Residue replacements in a minibinder against a putative radical SAM protein

The starting design was a 77-residue minibinder directed at a putative radical SAM protein from Eubacteriales.

Target: MSELNQIKPVWIEFGLQTIHEKTADFIRREFSLACYETAVTALHTCKIPVITHVILGLPGETKQDMLDTVNYVAHSTVSGVKLQLLHVLSDTDLADYYEQHPFPLFTLEEYCDFIADCLELLPPSMVVHRITGDGPRALLLAPRWSTDKKRVLNTIRKRLQERKTYQGSKFQS

Starting design: HRRDEEEEIEEIVDVIKRALRILAEASKGRGSSFVIIVSFRSKDEIVRIDLSALHSEDDIREFARELRRRLREAARQ

Predicted starting complex, target first:
Amino acid sequence: MSELNQIKPVWIEFGLQTIHEKTADFIRREFSLACYETAVTALHTCKIPVITHVILGLPGETKQDMLDTVNYVAHSTVSGVKLQLLHVLSDTDLADYYEQHPFPLFTLEEYCDFIADCLELLPPSMVVHRITGDGPRALLLAPRWSTDKKRVLNTIRKRLQERKTYQGSKFQS
Amino acid sequence: HRRDEEEEIEEIVDVIKRALRILAEASKGRGSSFVIIVSFRSKDEIVRIDLSALHSEDDIREFARELRRRLREAARQ
């Protein structure tokens, strides 16, 4: 009886991506930050877990812009976050834009260092579901190094060890 | 048991229907759409929802019927 009540909680995932409205407009996110915040608060009150998606490396965003988004999520009521490296995938509007207006992309080392920065800001209790990019490998135009997911994850772990740091080490409640 | 599976599916559908009502209210008057990803931990299935298509309780009921169908199929795989 109680086993059925404990089995397999359902959760909702939101594509927030960024808190910066200029960037949100560029990626055509169809809801405001205020709408997102209202929804997340109401879902939390109803005890529905939320995982928020963040894209790292969007055109026009600085590292501080991205850390602002990560810090915003860190102080929210969501249960987890997906940190997604920006992938330029063929047959997308982003690919067309990138071809005509190349913008800088993370190198492997820059990304792994930046992920360490992000993890330091996230509370220890927050689940980090993804720290790599998304999308089919066959469509990936850039960055190419992200196809080696084992190397990326190992490099991140190595950087955390070298830095002697951990998730939540700089989280200020 | 098959009955236990159906009870689990109905609990999931009920939670999602409540979430959709919350989200529809949060987006009130904006003409906004959300993409909501619904994931089962034991399955890799992702159900994507465009809130711009959910204008009434009838729309939510139609979504719930489709969600039940997908969950039953996923449980058989």
């Amino acid at each position: 009886m109680s086993e059925l009540n404990q089995i397999k909680p359902v959760w909702i995932e939101f594509g927030l991506q960024t808190i910066h409205e200029k960037t949100a407009d560029f990626i055509r996110r169809e809801f405001s930050l205020a709408c997102y915040e209202t929804a997340v608060t109401a879902l939390h009150t109803c005890k529905i877990p939320v995982i928020t998606h963040v894209i790292l490396g969007l055109p026009g965003e600085t590292k501080q812009d991205m850390l602002d988004t990560v810090n915003y999520v860190a102080h929210s009521t969501v249960s987890g976050v997906k940190l997604q490296l920006l992938h330029v995938l063929s047959d997308t509007d982003l690919a067309d834009y990138y071809e005509q207006h190349p913008f800088p992309l993370f190198t492997l080392e820059e990304y792994c260092d930046f992920i360490a920065d992000c993890l330091e800001l996230l509370p220890p209790s927050m689940v980090v579901h993804r720290i790599t990019g998304d999308g089919p490998r066959a469509l990936l135009l850039a960055p190419r190094w992200s196809t080696d997911k084992k190397r990326v994850l190992n490099t991140i772990r190595k950087r955390l060890q070298e830095r002697k740091t951990y998730q939540g080490s700089k989280f200020q409640s | 048991h098959r009955r236990d599976e159906e009870e689990e599916i109905e609990e999931i559908v009920d939670v999602i229907k409540r979430a959709l009502r919350i989200l529809a209210e949060a987006s009130k008057g904006r003409g906004s759409s959300f993409v909501i990803i619904v994931s089962f931990r034991s399955k890799d299935e992702i159900v994507r929802i465009d809130l711009s298509a959910l204008h009434s309780e009838d729309d939510i009921r139609e979504f719930a019927r489709e969600l039940r169908r997908r969950l039953r199929e996923a449980a058989r795989q």

The binder's first helix laid Ile12, Val15, Ile16, Ile22, Leu23 and Ala26 against a largely nonpolar target surface that included Val10, Phe14, Ala39, Leu43 and Ile48. Its first strand ran along target residues Trp11 to Glu13, and its loop residue Phe34 met target Phe14, Phe31 and Cys35. All structures and outcomes here were computed, so real binding may differ. Each candidate was built from and compared with the reference, the best design up to that point.

1. Replacing glutamate 11 with arginine, serine 39 with valine and arginine 41 with glycine left predicted stability about the same. Binder Val39 rested on target Trp11 as serine had, while positions 11 and 41 had no firm target contact before or after. The starting design remained the reference.

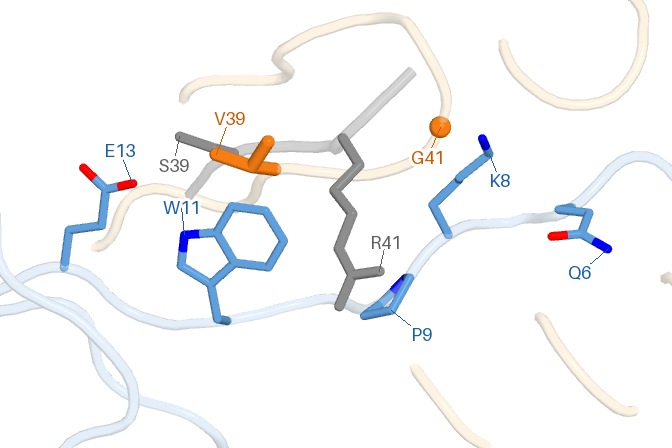
Serine 39 to valine and arginine 41 to glycine near target Gln6, Lys8 and Trp11, with old side chains gray, new ones orange and target residues blue. Throughout, dashed lines are the polar contacts of just the one model drawn; some don't hold up in repeat predictions, and the text doesn't count them.

2. Aspartate 4 to glutamate and leucine 23 to arginine were predicted to destabilize the complex, and the candidate could not be placed reliably. Binder Asp4 had made no lasting contact, but Leu23 had sat against target Phe14 and Ala39. A charge probably suited that nonpolar patch poorly.

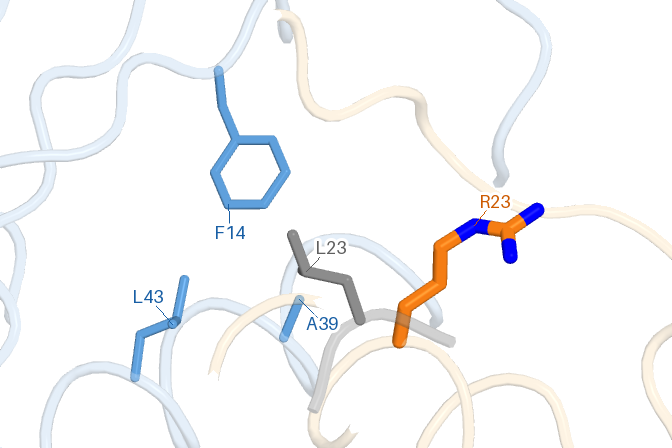
Leucine 23 to arginine, overlaid on the earlier pose, with target Phe14, Ala39 and Leu43.

3. Valine 15 to arginine, serine 32 to glutamate and serine 39 to alanine were predicted to stabilize the complex greatly. The binder shifted. Its Arg15 kept valine's contact with target Ile48 and reached far enough to hydrogen-bond to the Lys47 backbone. Binder position 32, previously unengaged, now hydrogen-bonded to target Ser32 and touched Cys35. Binder Ala39 stayed against target Trp11 and added a backbone hydrogen bond to it, as paired strands do. No single replacement could be credited, and all three entered the new reference.

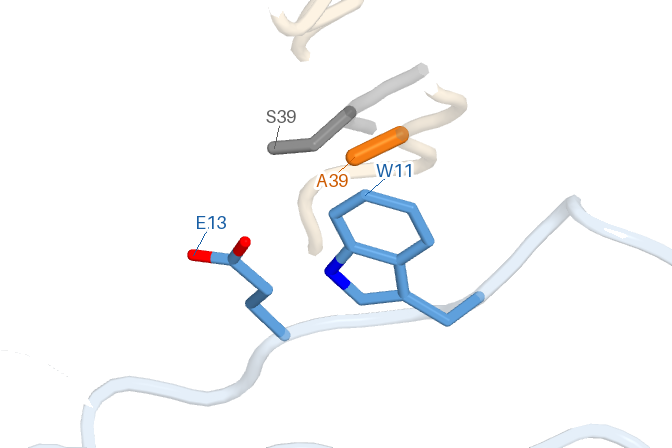
Serine 39 to alanine beside target Trp11 and Glu13.

4. The model predicted destabilization for leucine 23 to alanine with isoleucine 46 to alanine. Binder Ala23 still touched target Ala39 but no longer reached Leu43, and binder Ala46 met target Trp11 with a smaller side chain. Reduced nonpolar burial may explain why the candidate fell short.

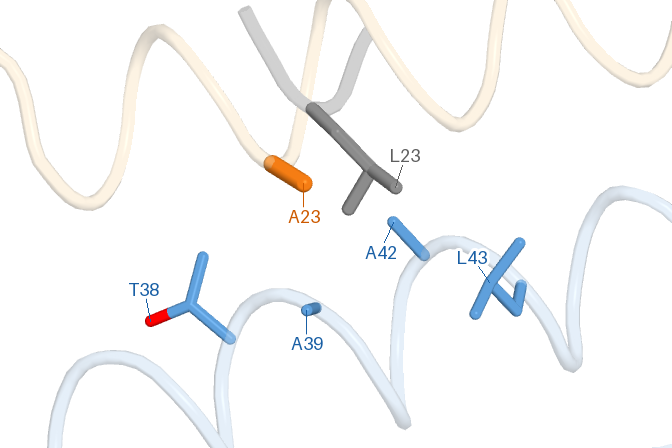
Leucine 23 to alanine among target Thr38, Ala39, Ala42 and Leu43.

5. Arginine 15 to valine and glutamate 32 to glutamine brought a large predicted destabilization. The pose moved, and binder Val15 lay on target Val10, giving up Ile48 and the bond to Lys47. Binder Gln32 lost the hydrogen bond to target Ser32 and only grazed that region. Either loss could have mattered, and the reference stood.

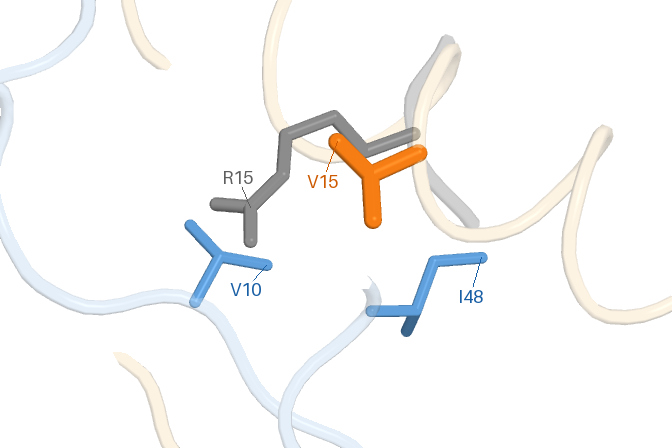
Arginine 15 to valine near target Val10 and Ile48, with the old binder overlaid on the new pose.

6. Together, glutamate 11 to lysine, glutamate 32 to aspartate and alanine 39 to glutamate were expected to destabilize the complex strongly. Binder position 11 stayed clear of the target, and Asp32 still bonded to target Ser32. Binder Glu39 kept its backbone pairing but put a negative charge close to target Glu13, making repulsion a plausible cause.

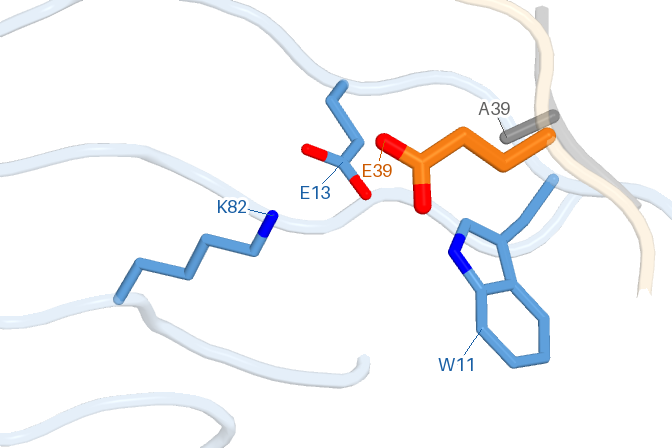
Alanine 39 to glutamate with target Trp11, Glu13 and Lys82.

7. With arginine 15 to phenylalanine and valine 35 to threonine, predicted stability fell sharply. Binder Phe15 lay against target Val10, Ile12 and Ile48, but its ring could not bond to the Lys47 backbone. Binder position 35 remained marginal. The pose shifted and binder Ile12 left target Val10, so the bulky ring may have displaced the helix.

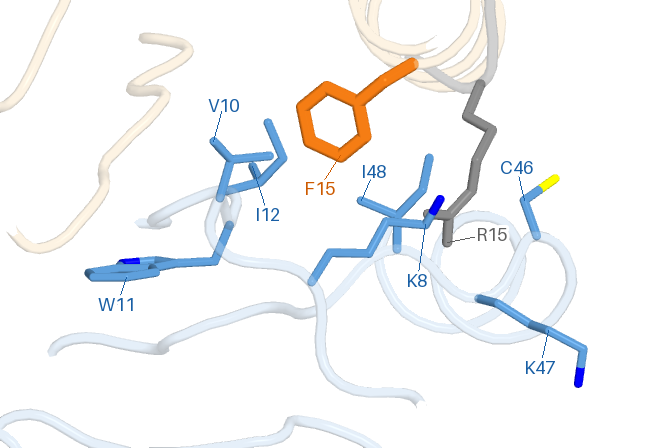
Arginine 15 to phenylalanine with target Val10, Ile12, Lys47 and Ile48.

8. Glutamate 8 to arginine, arginine 15 to valine and arginine 48 to glutamate made little predicted difference, and the reference was kept. Binder position 8 had no steady contact either way. Binder Arg48 had formed a salt bridge with target Glu13 while near the like-charged Lys82, and glutamate simply reversed those relationships. Binder Val15 held target Ile48 without bonding to Lys47. That bond thus appeared dispensable here, which hinted that Gln32 had contributed to the loss in candidate 5.

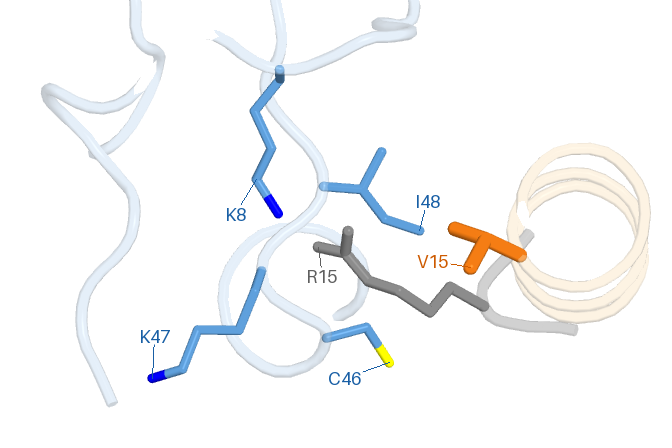
Arginine 15 to valine with target Cys46, Lys47 and Ile48.

9. A severe destabilization was predicted for alanine 19 to valine and arginine 30 to alanine, with no dependable pose. Binder Ala19 had sat against target Cys46, whereas Arg30 had only brushed target Thr38. A branched side chain may have crowded the helix, though no new contacts were available to check this.

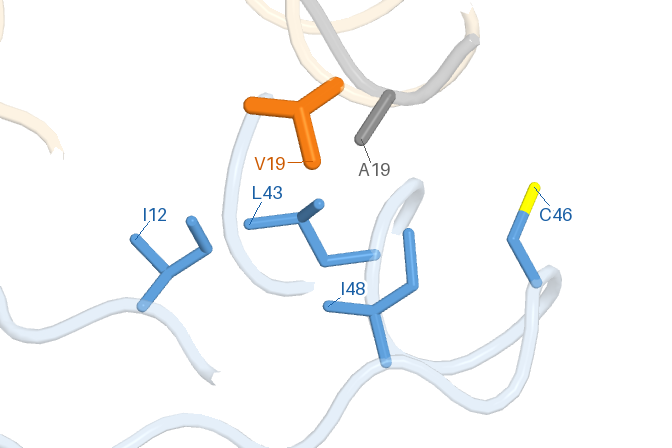
Alanine 19 to valine among target Ile12, Leu43, Cys46 and Ile48.

10. Glutamate 11 to aspartate and isoleucine 16 to arginine substantially destabilized the modelled complex. Binder position 11 again touched nothing steadily. Binder Arg16 kept isoleucine's contacts with target Val10 and Ile48 and even bonded to the Val10 backbone, but neighbouring Arg15 lost its hold on Ile48. The new bond possibly failed to repay the cost of a charge between nonpolar residues.

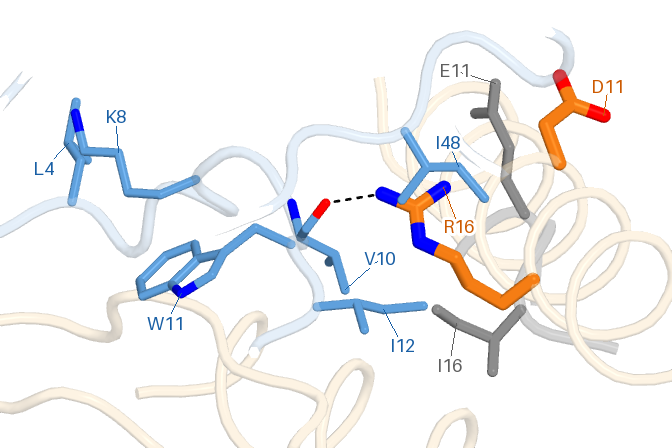
Isoleucine 16 to arginine and glutamate 11 to aspartate, with target Val10 and Ile48.

11. Phenylalanine 34 to leucine and valine 35 to proline gave a large predicted stabilization. Binder Leu34 retained target Phe14 and Phe31 while releasing Cys35. Pro35 settled against target Phe31, whereas valine had merely skimmed Phe14, and binder Ile12 gained target Ile7. Proline may have stiffened the loop while presenting its ring to an aromatic face, but its share could not be separated from leucine's. Both replacements were carried into the new reference.

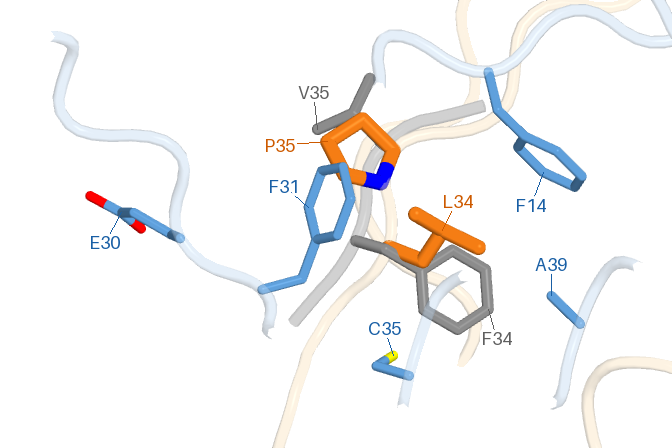
Phenylalanine 34 to leucine and valine 35 to proline beside target Phe14, Phe31 and Cys35.

12. Arginine 41 to proline, isoleucine 46 to threonine and serine 56 to aspartate were predicted to destabilize the complex markedly. Binder Pro41 gave up arginine's contact with target Lys8, and the smaller, more polar Thr46 no longer held target Trp11. Binder position 56 remained out of contact, while Arg48 lost its salt bridge with target Glu13. Both binder strands seemed to have loosened their grip.

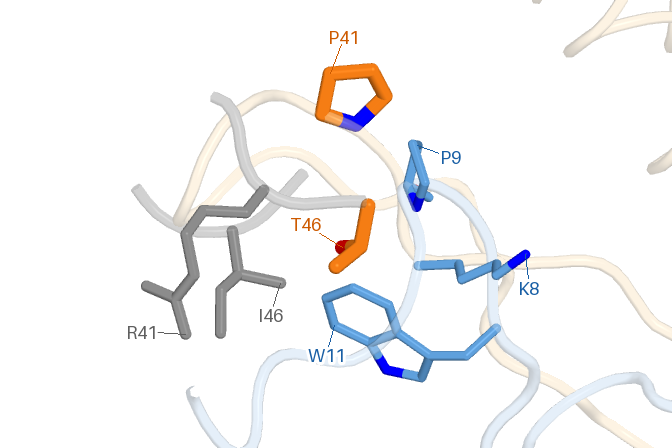
Arginine 41 to proline and isoleucine 46 to threonine with target Lys8, Pro9 and Trp11.

13. Computed stability dropped steeply with arginine 41 to proline, serine 52 to asparagine and glutamate 62 to arginine. Binder positions 52 and 62 made no steady contact in either form. Pro41 traded target Lys8 for Pro9 and Trp11, while binder Ile16 and Leu23 lost target Val10 and Leu43, respectively. Since glycine had been tolerated at 41 in an earlier background, proline's rigid backbone, which fits strands poorly, was a likelier cause than arginine's absence.

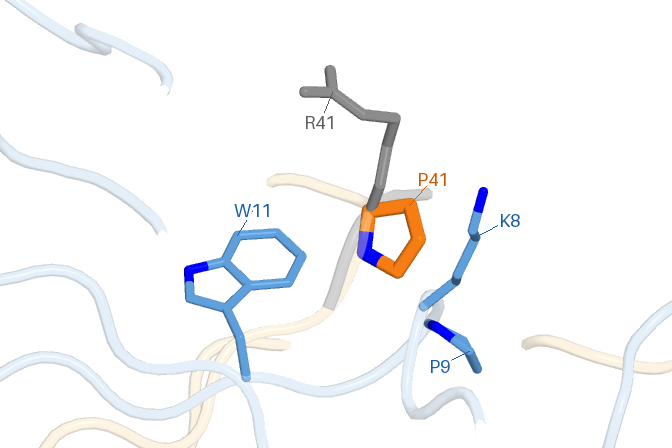
Arginine 41 to proline beside target Lys8, Pro9 and Trp11.

14. For leucine 34 to serine and isoleucine 46 to tryptophan, the prediction was strong destabilization. Binder Ser34 left target Phe14, kept Phe31, touched Arg29 and bonded to the Glu30 backbone. Binder Trp46 still met target Trp11, but the pose moved. A polar group in the aromatic patch, extra bulk at 46, or both may have been responsible.

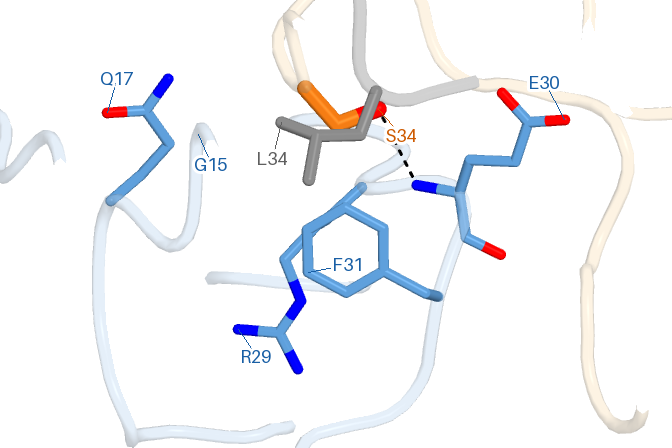
Leucine 34 to serine near target Arg29, Glu30 and Phe31, with the old binder overlaid on the new pose.

15. Isoleucine 12 to phenylalanine and glutamate 32 to lysine left the modelled complex much less stable. Binder Phe12 exchanged target Ile7 and Val10 for Pro9. Binder Lys32 formed a salt bridge with target Glu30 but abandoned Cys35 and the hydrogen bonds to Ser32, which lysine's amine could not accept. The new ion pair apparently did not offset these losses.

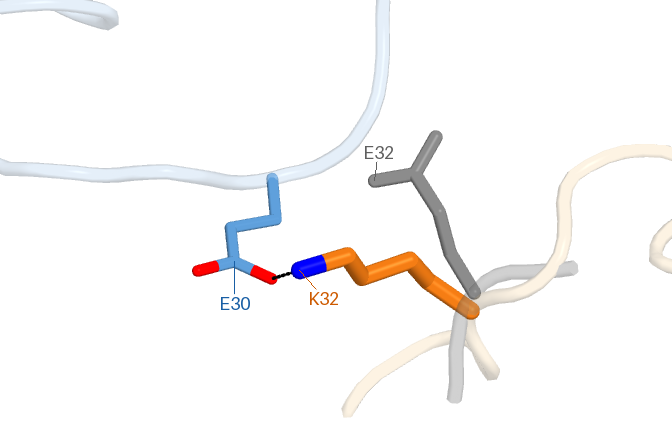
Glutamate 32 to lysine beside target Glu30, with the old binder overlaid on the new pose.

16. Alanine 26 to serine and leucine 34 to alanine were predicted to destabilize the complex. Binder position 26 stayed at the fringe of target Thr38 and Ala42, and Ala34 still touched target Phe14 and Phe31, although binder Ile37 lost its packing against target Glu13. These contacts explained little, but alanine presumably covered the rings less fully.

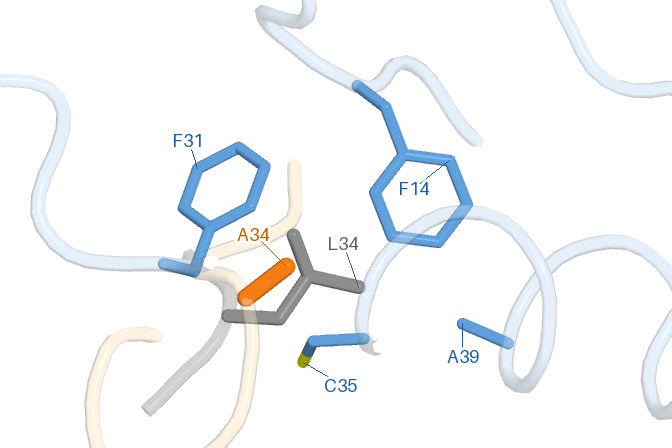
Leucine 34 to alanine with target Phe14, Phe31, Cys35 and Ala39.

Candidate 11 was the best design overall, with a confidently modelled interface and far greater predicted stability than the start. It carried Arg15, Glu32, Leu34, Pro35 and Ala39.

Final design: HRRDEEEEIEEIVDRIKRALRILAEASKGRGESLPIIVAFRSKDEIVRIDLSALHSEDDIREFARELRRRLREAARQ

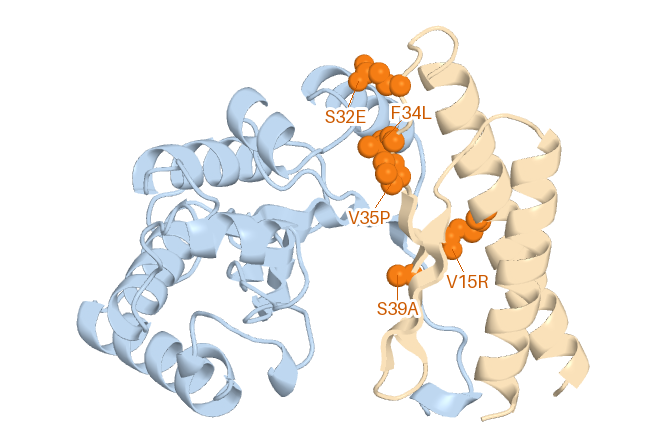
The final complex, with the target pale blue, the binder pale orange and side chains differing from the start as orange spheres.

The predictions favored aliphatic side chains on the binder's helix: Ile12 and Ile16 over target Val10, Ile22 and Leu23 along the target helix from Ala39 to Cys46, and a small Ala19. Arginine suited binder position 15, although valine could be tolerated. In the binder's loop, they favored Glu32 to accept hydrogen bonds from target Ser32, with Leu34 and Pro35 covering the target's Phe14 and Phe31 patch. On its strands, they favored backbone pairing through Ile37 and a small, uncharged residue at 39, with Ile46 against target Trp11. Binder position 48 could take either charge.

Because replacements came in groups, the cautions were inferences. The predictions disfavored arginine at binder positions 16 or 23, aromatic bulk at 12, 15 or 46, shrinking 23, 34 or 46, glutamine or lysine at 32, glutamate at 39 beside target Glu13, and proline at 41.